# Recognition of a HicB-like antitoxin by a nanobody

A tyrosine on one helix of the target is the landmark of this binding site. Nearby, a loop bearing a phenylalanine leads into a strand with two consecutive glycines. The target is a protein containing a HicB-like antitoxin domain, and the binder is a nanobody (VHH). All structures and binding effects described here are computed predictions, not experimental findings.

Target sequence: MLKSYPVIFHKEEEGYWVEFPEFGGGTQGEDLEEAMKNARQMLESVLASYLDEGLVLPISSDIQKISVEDGFATMIQADPSPYLKNNKAIRKNVTVPEWLIRLADRDRVNYSEVLTKALEKKLQL

Starting nanobody: EVQLVESGGGLVQPGGSLTLSCAASGSTSNIVSMAWYRQAPGKKRELVAEILIVGFTSYMDSVKGRFTISRDNAKNSVYLQMNSLRAEDTAVYYCAAKEKGYKYYNPGHWGQGTLVTVSS

A model of the two together, with the target as the first chain:
Amino acid sequence: MLKSYPVIFHKEEEGYWVEFPEFGGGTQGEDLEEAMKNARQMLESVLASYLDEGLVLPISSDIQKISVEDGFATMIQADPSPYLKNNKAIRKNVTVPEWLIRLADRDRVNYSEVLTKALEKKLQL
Amino acid sequence: EVQLVESGGGLVQPGGSLTLSCAASGSTSNIVSMAWYRQAPGKKRELVAEILIVGFTSYMDSVKGRFTISRDNAKNSVYLQMNSLRAEDTAVYYCAAKEKGYKYYNPGHWGQGTLVTVSS
């Protein structure tokens, strides 16, 4: 599950300060590469915390409306999945039309995989 | 609208401790972080500590290890525990709340402030 959000990098005398418009807070790095790495890791952790607490993810801001005089804004892509605390599979009972189940069984469909992907798409994750 | 009310300021000796409280009321659903700022006489207001709605915390370097920001979601309250206070911590402390979105790059909501004086 990949999510993209704008992040603002501000140049400082000793590297970069990074801020997150949709989430608050920030991070830093001694150079651009460290700041990029730390920004991605911070975004992954924050997104995972939102999902673990059942909070609605913010809509990503339009990067074209962000202007930084000394520095830049860019999109950072992150996958929170490895950091989710509530990531164990749990069982749910569902009812599906028999004709569809028979076709799925014939093709040896992985029900858990299909359902997981469908839920992610429905929830816009 | 969001209203922020600080309390807990006062006079304390160097090395002492003080707990600041900030109660938030009103429409808080868009708040993504709360923070403490401070302003000493003749100086610019500076960010002291911030706590995100999901619990992540950050601190200015000079207060790391001495100050702790915390949040009580049930009371819509944020606290700043200040330990090992120094004379340079003397300032008016302000609670601030940041709403989501880029237009709120600076905190959009401020309390009226509470004075902390560290003096022997």

Residues are numbered sequentially along each chain, not by an antibody convention. At the start, the nanobody's CDR2 lies against the target's Y50 helix and the glycines G24 and G25. CDR1 meets target F23, while CDR3 reaches target P21 and neighbouring strands. Each mutant is compared with the parent, meaning the best design so far.

## 1. K100P

The K100P change is predicted to help binding. In CDR3, the lysine only grazes target P21 and E22, whereas proline rests against E22 and P58. Binder G101 gains a backbone hydrogen bond to target E22, and binder E50 gains contact with target G24. Proline restricts backbone motion and may hold the loop in a suitable shape. This mutant becomes the parent.

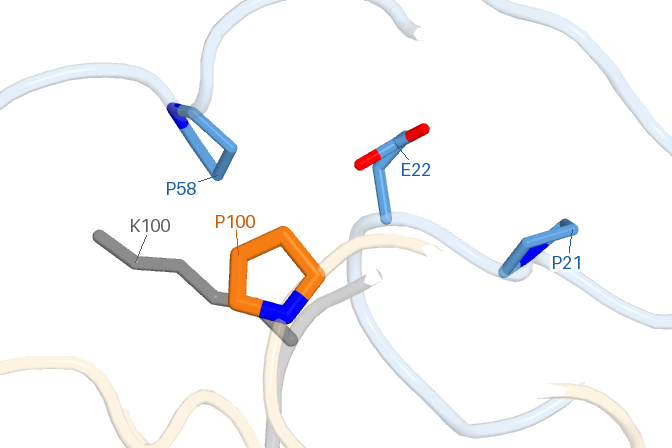
K100P, with the old side chain in gray, the new one in orange, and target P21, E22 and P58 in blue. In every panel, a dashed line is a polar contact in that particular model; a bond that most other predictions lack is treated as absent in the text.

## 2. V54A

Against the target, V54A is a predicted regression from the parent. This CDR2 valine lies against target S49 and Y50, and alanine keeps only Y50. Binder I53 picks up target L55, but binder E50 loses target G24. Removing two methyl groups probably leaves the helix surface underfilled, and valine stays.

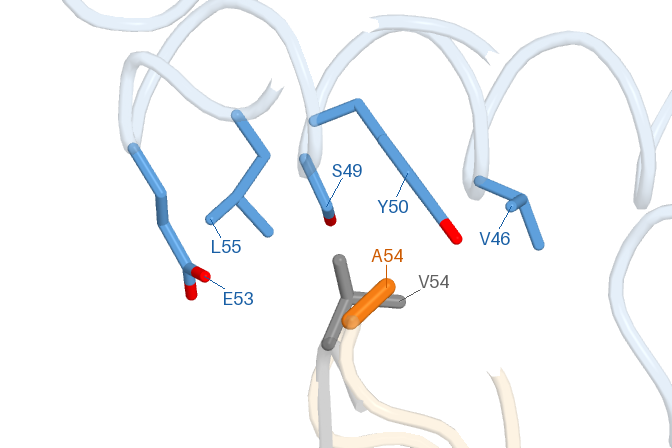
V54A beside target V46, S49, Y50, E53 and L55.

## 3. K103T

Predicted binding under K103T is improved. The CDR3 lysine lies against target S67 and hydrogen-bonds to it, including to its backbone. Threonine gives this up and merely brushes target I8 and E19, while binder K98 gains contact with target G24. The lost bonds may be worth little, since tethering a flexible, well-hydrated lysine has its own cost. The change is carried forward with K100P.

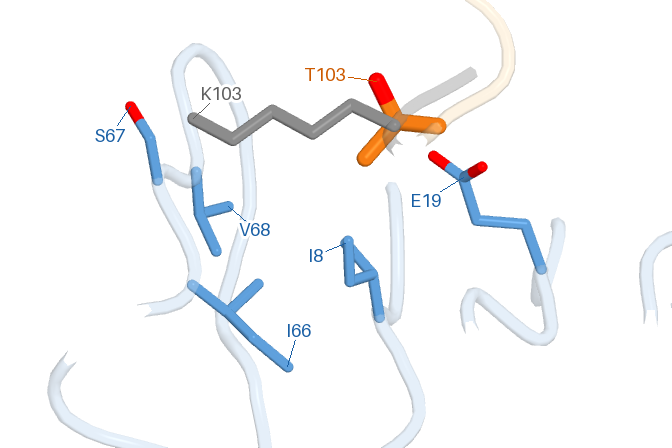
K103T with target I8, E19, I66, S67 and V68.

## 4. V54L

The V54L change is expected to hurt binding severely. Leucine keeps target S49 and Y50 and extends to E53 and L55, but binder F56 loses its hold on target S45 and V46. The longer side chain appears to gain its contacts at a neighbour's expense. The parent is unchanged.

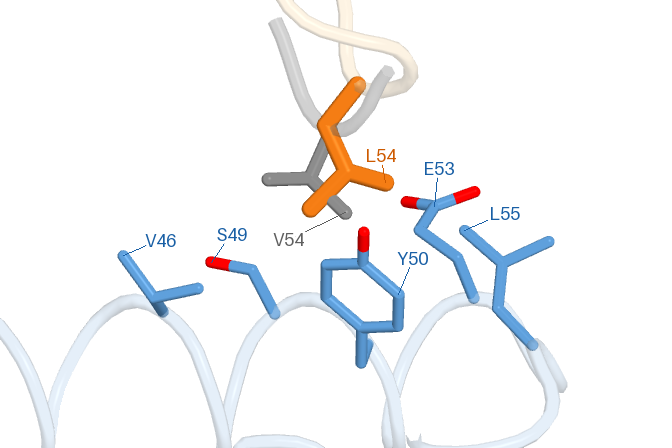
V54L among target V46, S49, Y50, E53 and L55.

## 5. Y102F

For Y102F, the prediction is essentially no change from the parent. This CDR3 tyrosine sits against target I8 and I66 in the starting design, but in the parent it only skims target P21. Phenylalanine does the same, suggesting that the hydroxyl contributes little. The change is not adopted.

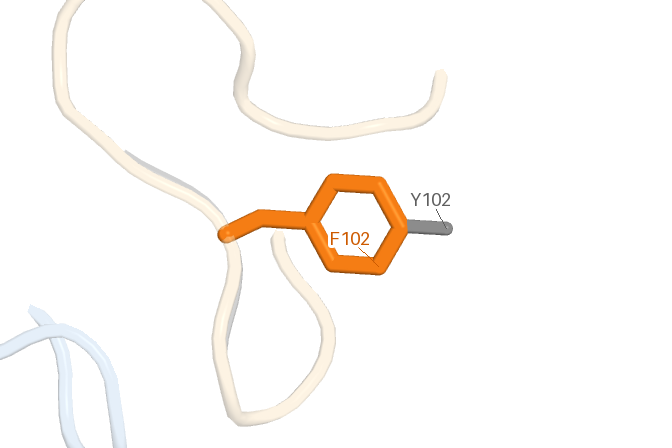
Y102F, with no target residue near enough to be drawn.

## 6. V54T

Modelled binding under V54T is greatly impaired. Threonine has nearly the shape of valine and meets the same target residues, S49 and Y50, so the contacts alone do not explain the loss. A plausible cause is that the hydroxyl replacing a methyl group sheds water without finding a hydrogen-bond partner. Valine is retained.

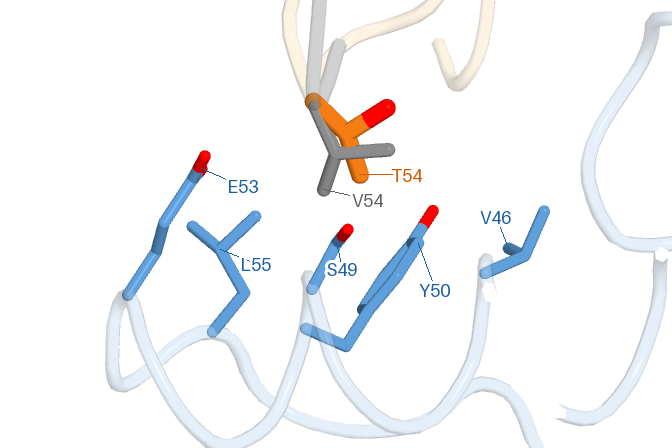
V54T facing target V46, S49, Y50, E53 and L55.

## 7. I53H

The I53H change hurts predicted binding. Both side chains at this CDR2 position lean on target Y50. The flat, polar imidazole is probably a poorer partner for the tyrosine here than isoleucine's branched hydrocarbon. The mutant is set aside.

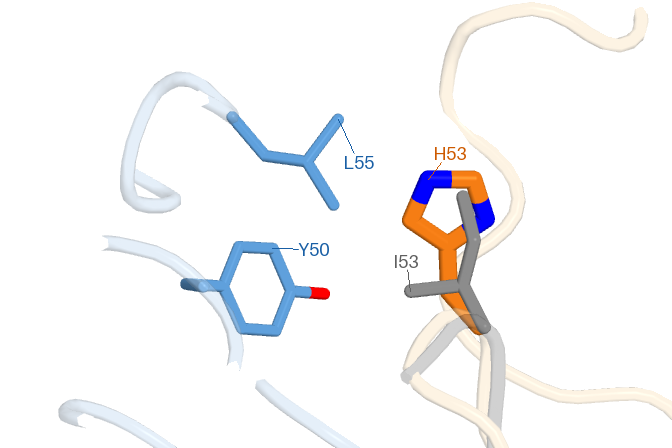
I53H next to target Y50 and L55.

## 8. Y105F

Y105F is computed to be about level with the parent. In the starting design, this CDR3 tyrosine hydrogen-bonds to target H10, but in the parent it has only glancing contact with target H10 and D70. Phenylalanine is similarly loose beside target H10 and E69, so there seems to be little to lose. Tyrosine stays.

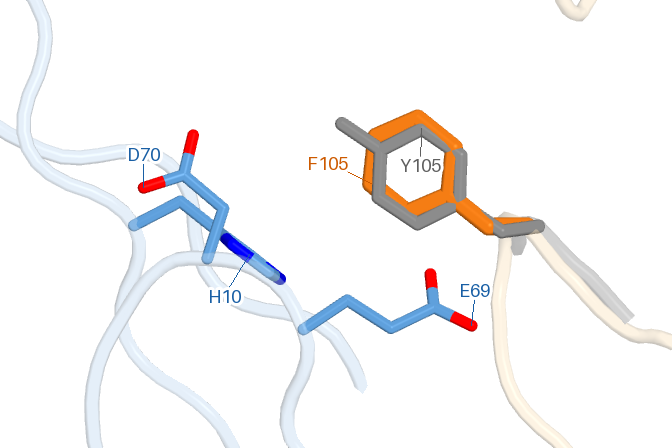
Y105F near target H10, E69 and D70.

## 9. V54Q

Binding under V54Q is predicted to be sharply impaired. Glutamine keeps target Y50 but loses S49, while binder L52 gains target G25. As with threonine, a polar group seems ill suited to this part of the helix, and the added length may compound the problem. The parent stands.

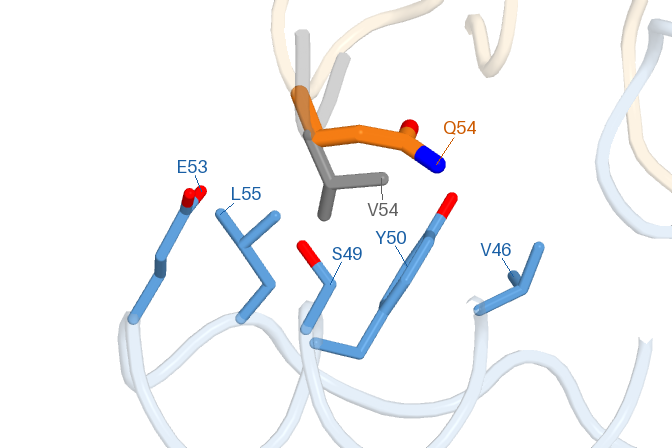
V54Q alongside target V46, S49, Y50, E53 and L55.

## 10. E50T

The E50T change is predicted to hurt binding. The binder's CDR2 glutamate lies over target G24 and hydrogen-bonds to the backbone of G25. Threonine touches G25 without that bond, probably because it is too short. A new hydrogen bond from binder K98 to the backbone of target P21 apparently does not compensate, and glutamate is kept.

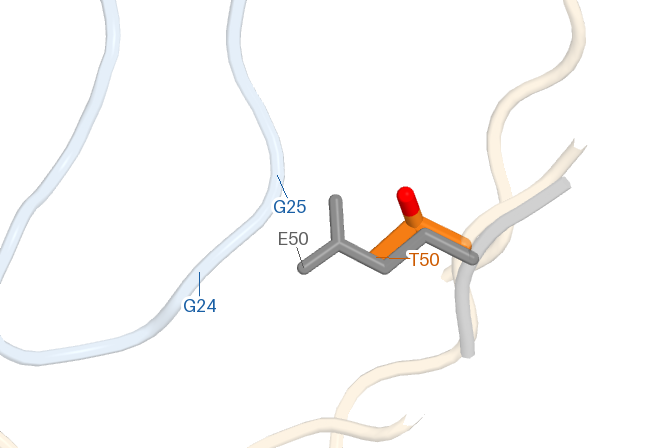
E50T at target G24 and G25.

## 11. V54Y

Against the target, V54Y is a large predicted regression. Tyrosine adds target V46 to the contacts with S49 and Y50, and binder L52 gains target G25. However, binder F56 comes away from target S45 and V46, as it does with leucine. Bulk at position 54 seems to displace that phenylalanine, and the change is dropped.

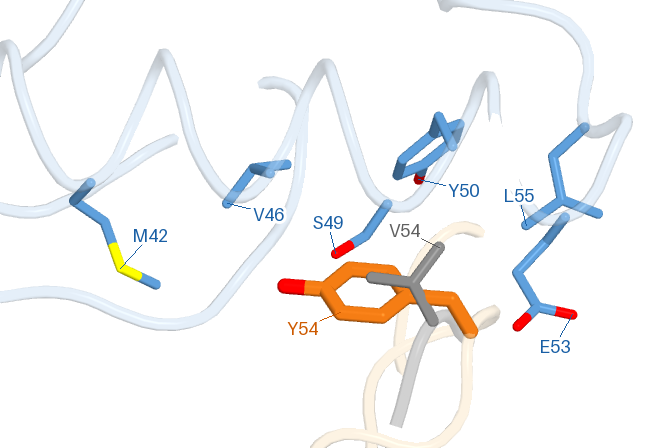
V54Y with target M42, V46, S49, Y50, E53 and L55.

## 12. G101Y

Computed binding under G101Y is impaired. The backbone of this CDR3 glycine hydrogen-bonds to the backbone of target P21 and to E22. Tyrosine loses both bonds and settles against target S61. Binder P100 also loses target E22 and P58, although binder V32 gains E22. Glycine probably permits a close approach that a large side chain disrupts, and it remains in the parent.

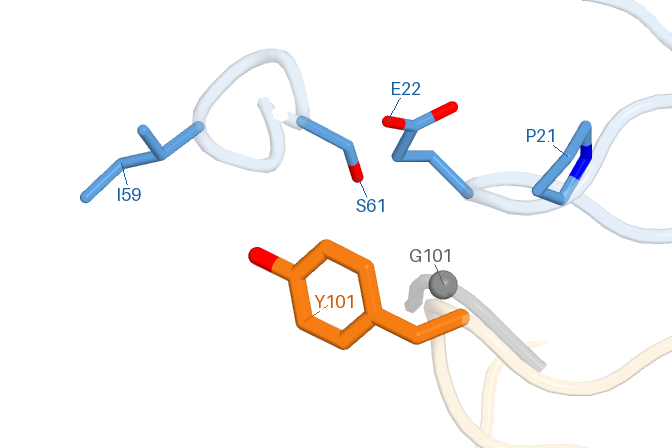
G101Y beside target P21, E22, I59 and S61.

## 13. I53F

The I53F change is expected to hurt binding. Phenylalanine keeps target Y50 and adds L55, but binder P100 loses target P58. Since this nonpolar ring falls short just as histidine does, shape probably matters here apart from polarity. Isoleucine stays.

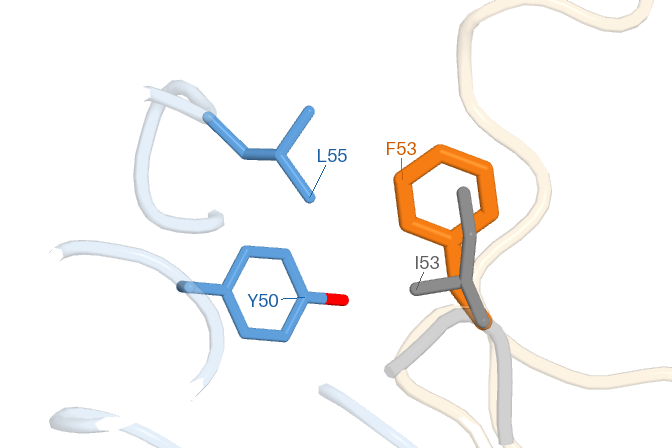
I53F with target Y50 and L55.

## 14. Y102R

Y102R is a predicted improvement on the parent. Tyrosine skims target P21, arginine lightly touches target E19 and P21, and binder P100 loses contact with target E22. These contacts do not account for the gain. Longer-range attraction between arginine and the target's acidic residues, such as E19, is one possibility. This mutant becomes the parent.

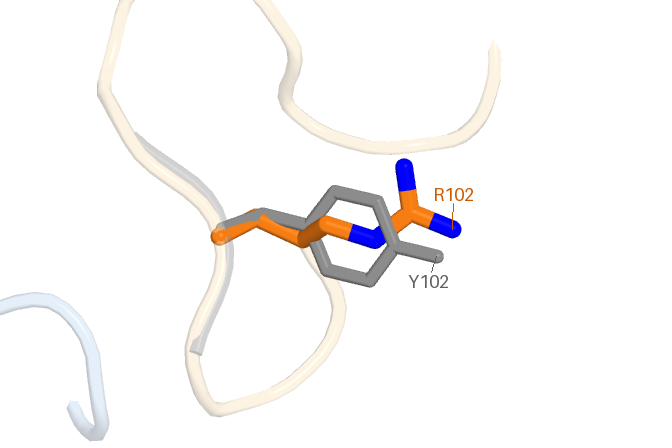
Y102R, with no target residue within drawing distance.

## 15. V32F

Predicted binding under V32F is severely impaired. The CDR1 valine rests on target F23. Phenylalanine meets target P58 instead, and binder K98 loses target P21. The ring is probably too large for valine's place beside F23, and the change is not kept.

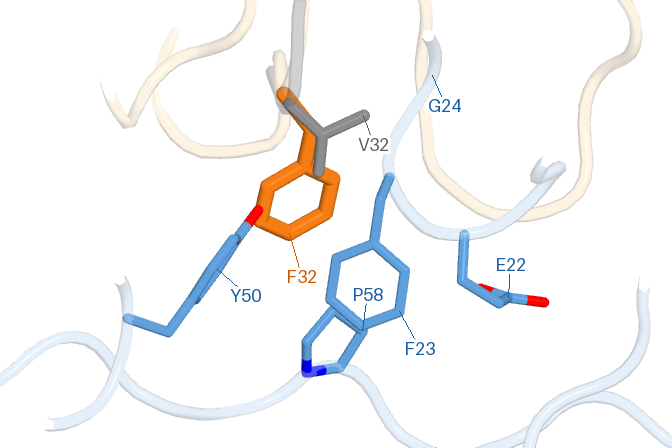
V32F among target E22, F23, G24, Y50 and P58.

## 16. I53W

The I53W change greatly hurts modelled binding. Isoleucine sits against target Y50, whereas tryptophan makes only marginal contact with Y50 and L55. The largest ring tried here fares worst, which suggests a space suited to a smaller, aliphatic side chain. The parent is retained.

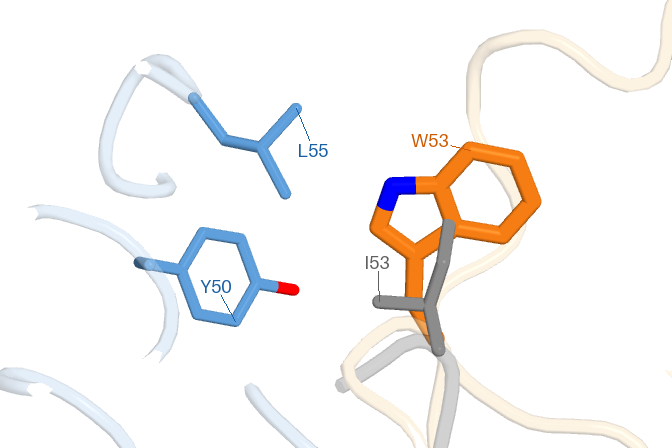
I53W near target Y50 and L55.

## What the target asks of a binder

The best design of the series carries K100P, Y102R and K103T. It is predicted to bind far better than the starting nanobody, and its interface is modelled with confidence.

Final nanobody: EVQLVESGGGLVQPGGSLTLSCAASGSTSNIVSMAWYRQAPGKKRELVAEILIVGFTSYMDSVKGRFTISRDNAKNSVYLQMNSLRAEDTAVYYCAAKEPGRTYYNPGHWGQGTLVTVSS

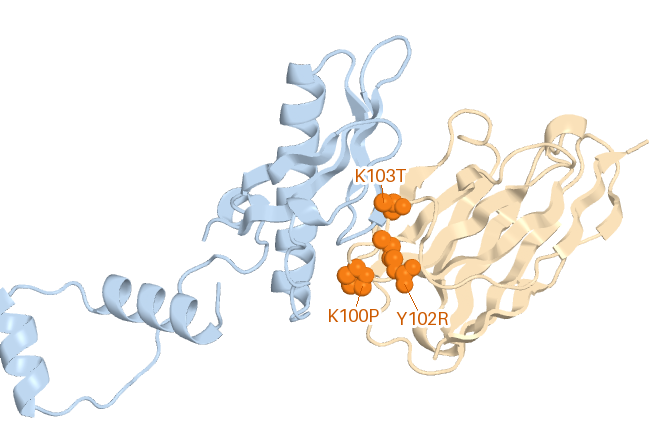
The whole final complex, with the target in pale blue, the binder in pale orange, and side chains that differ from the start as orange spheres.

Along the target's helix, the predictions favor closely fitted nonpolar side chains: binder I53 on target Y50, V54 on S49 and Y50, and F56 on M42, S45 and V46. Position 54 is especially demanding, since alanine is worse and the larger or polar replacements are far worse. Rings are best avoided at binder position 53, and phenylalanine at position 32, where valine joins L52 against target F23.

Along target P21 to G25, the predictions favor keeping hydrogen bonds that involve backbone. These call for a glutamate at binder position 50 to reach G25, and a glycine at 101 to approach P21 and E22. Binder K98, on target P21 and G24, and binder Y104, on target W17 and E19, complete the interface, although neither is varied here, nor are L52 and F56.

Elsewhere in CDR3, the predictions favor proline at 100, arginine at 102 and threonine at 103, and are indifferent to the hydroxyl at 105. Extra bulk that adds contacts while costing another binder residue its own is consistently disfavored.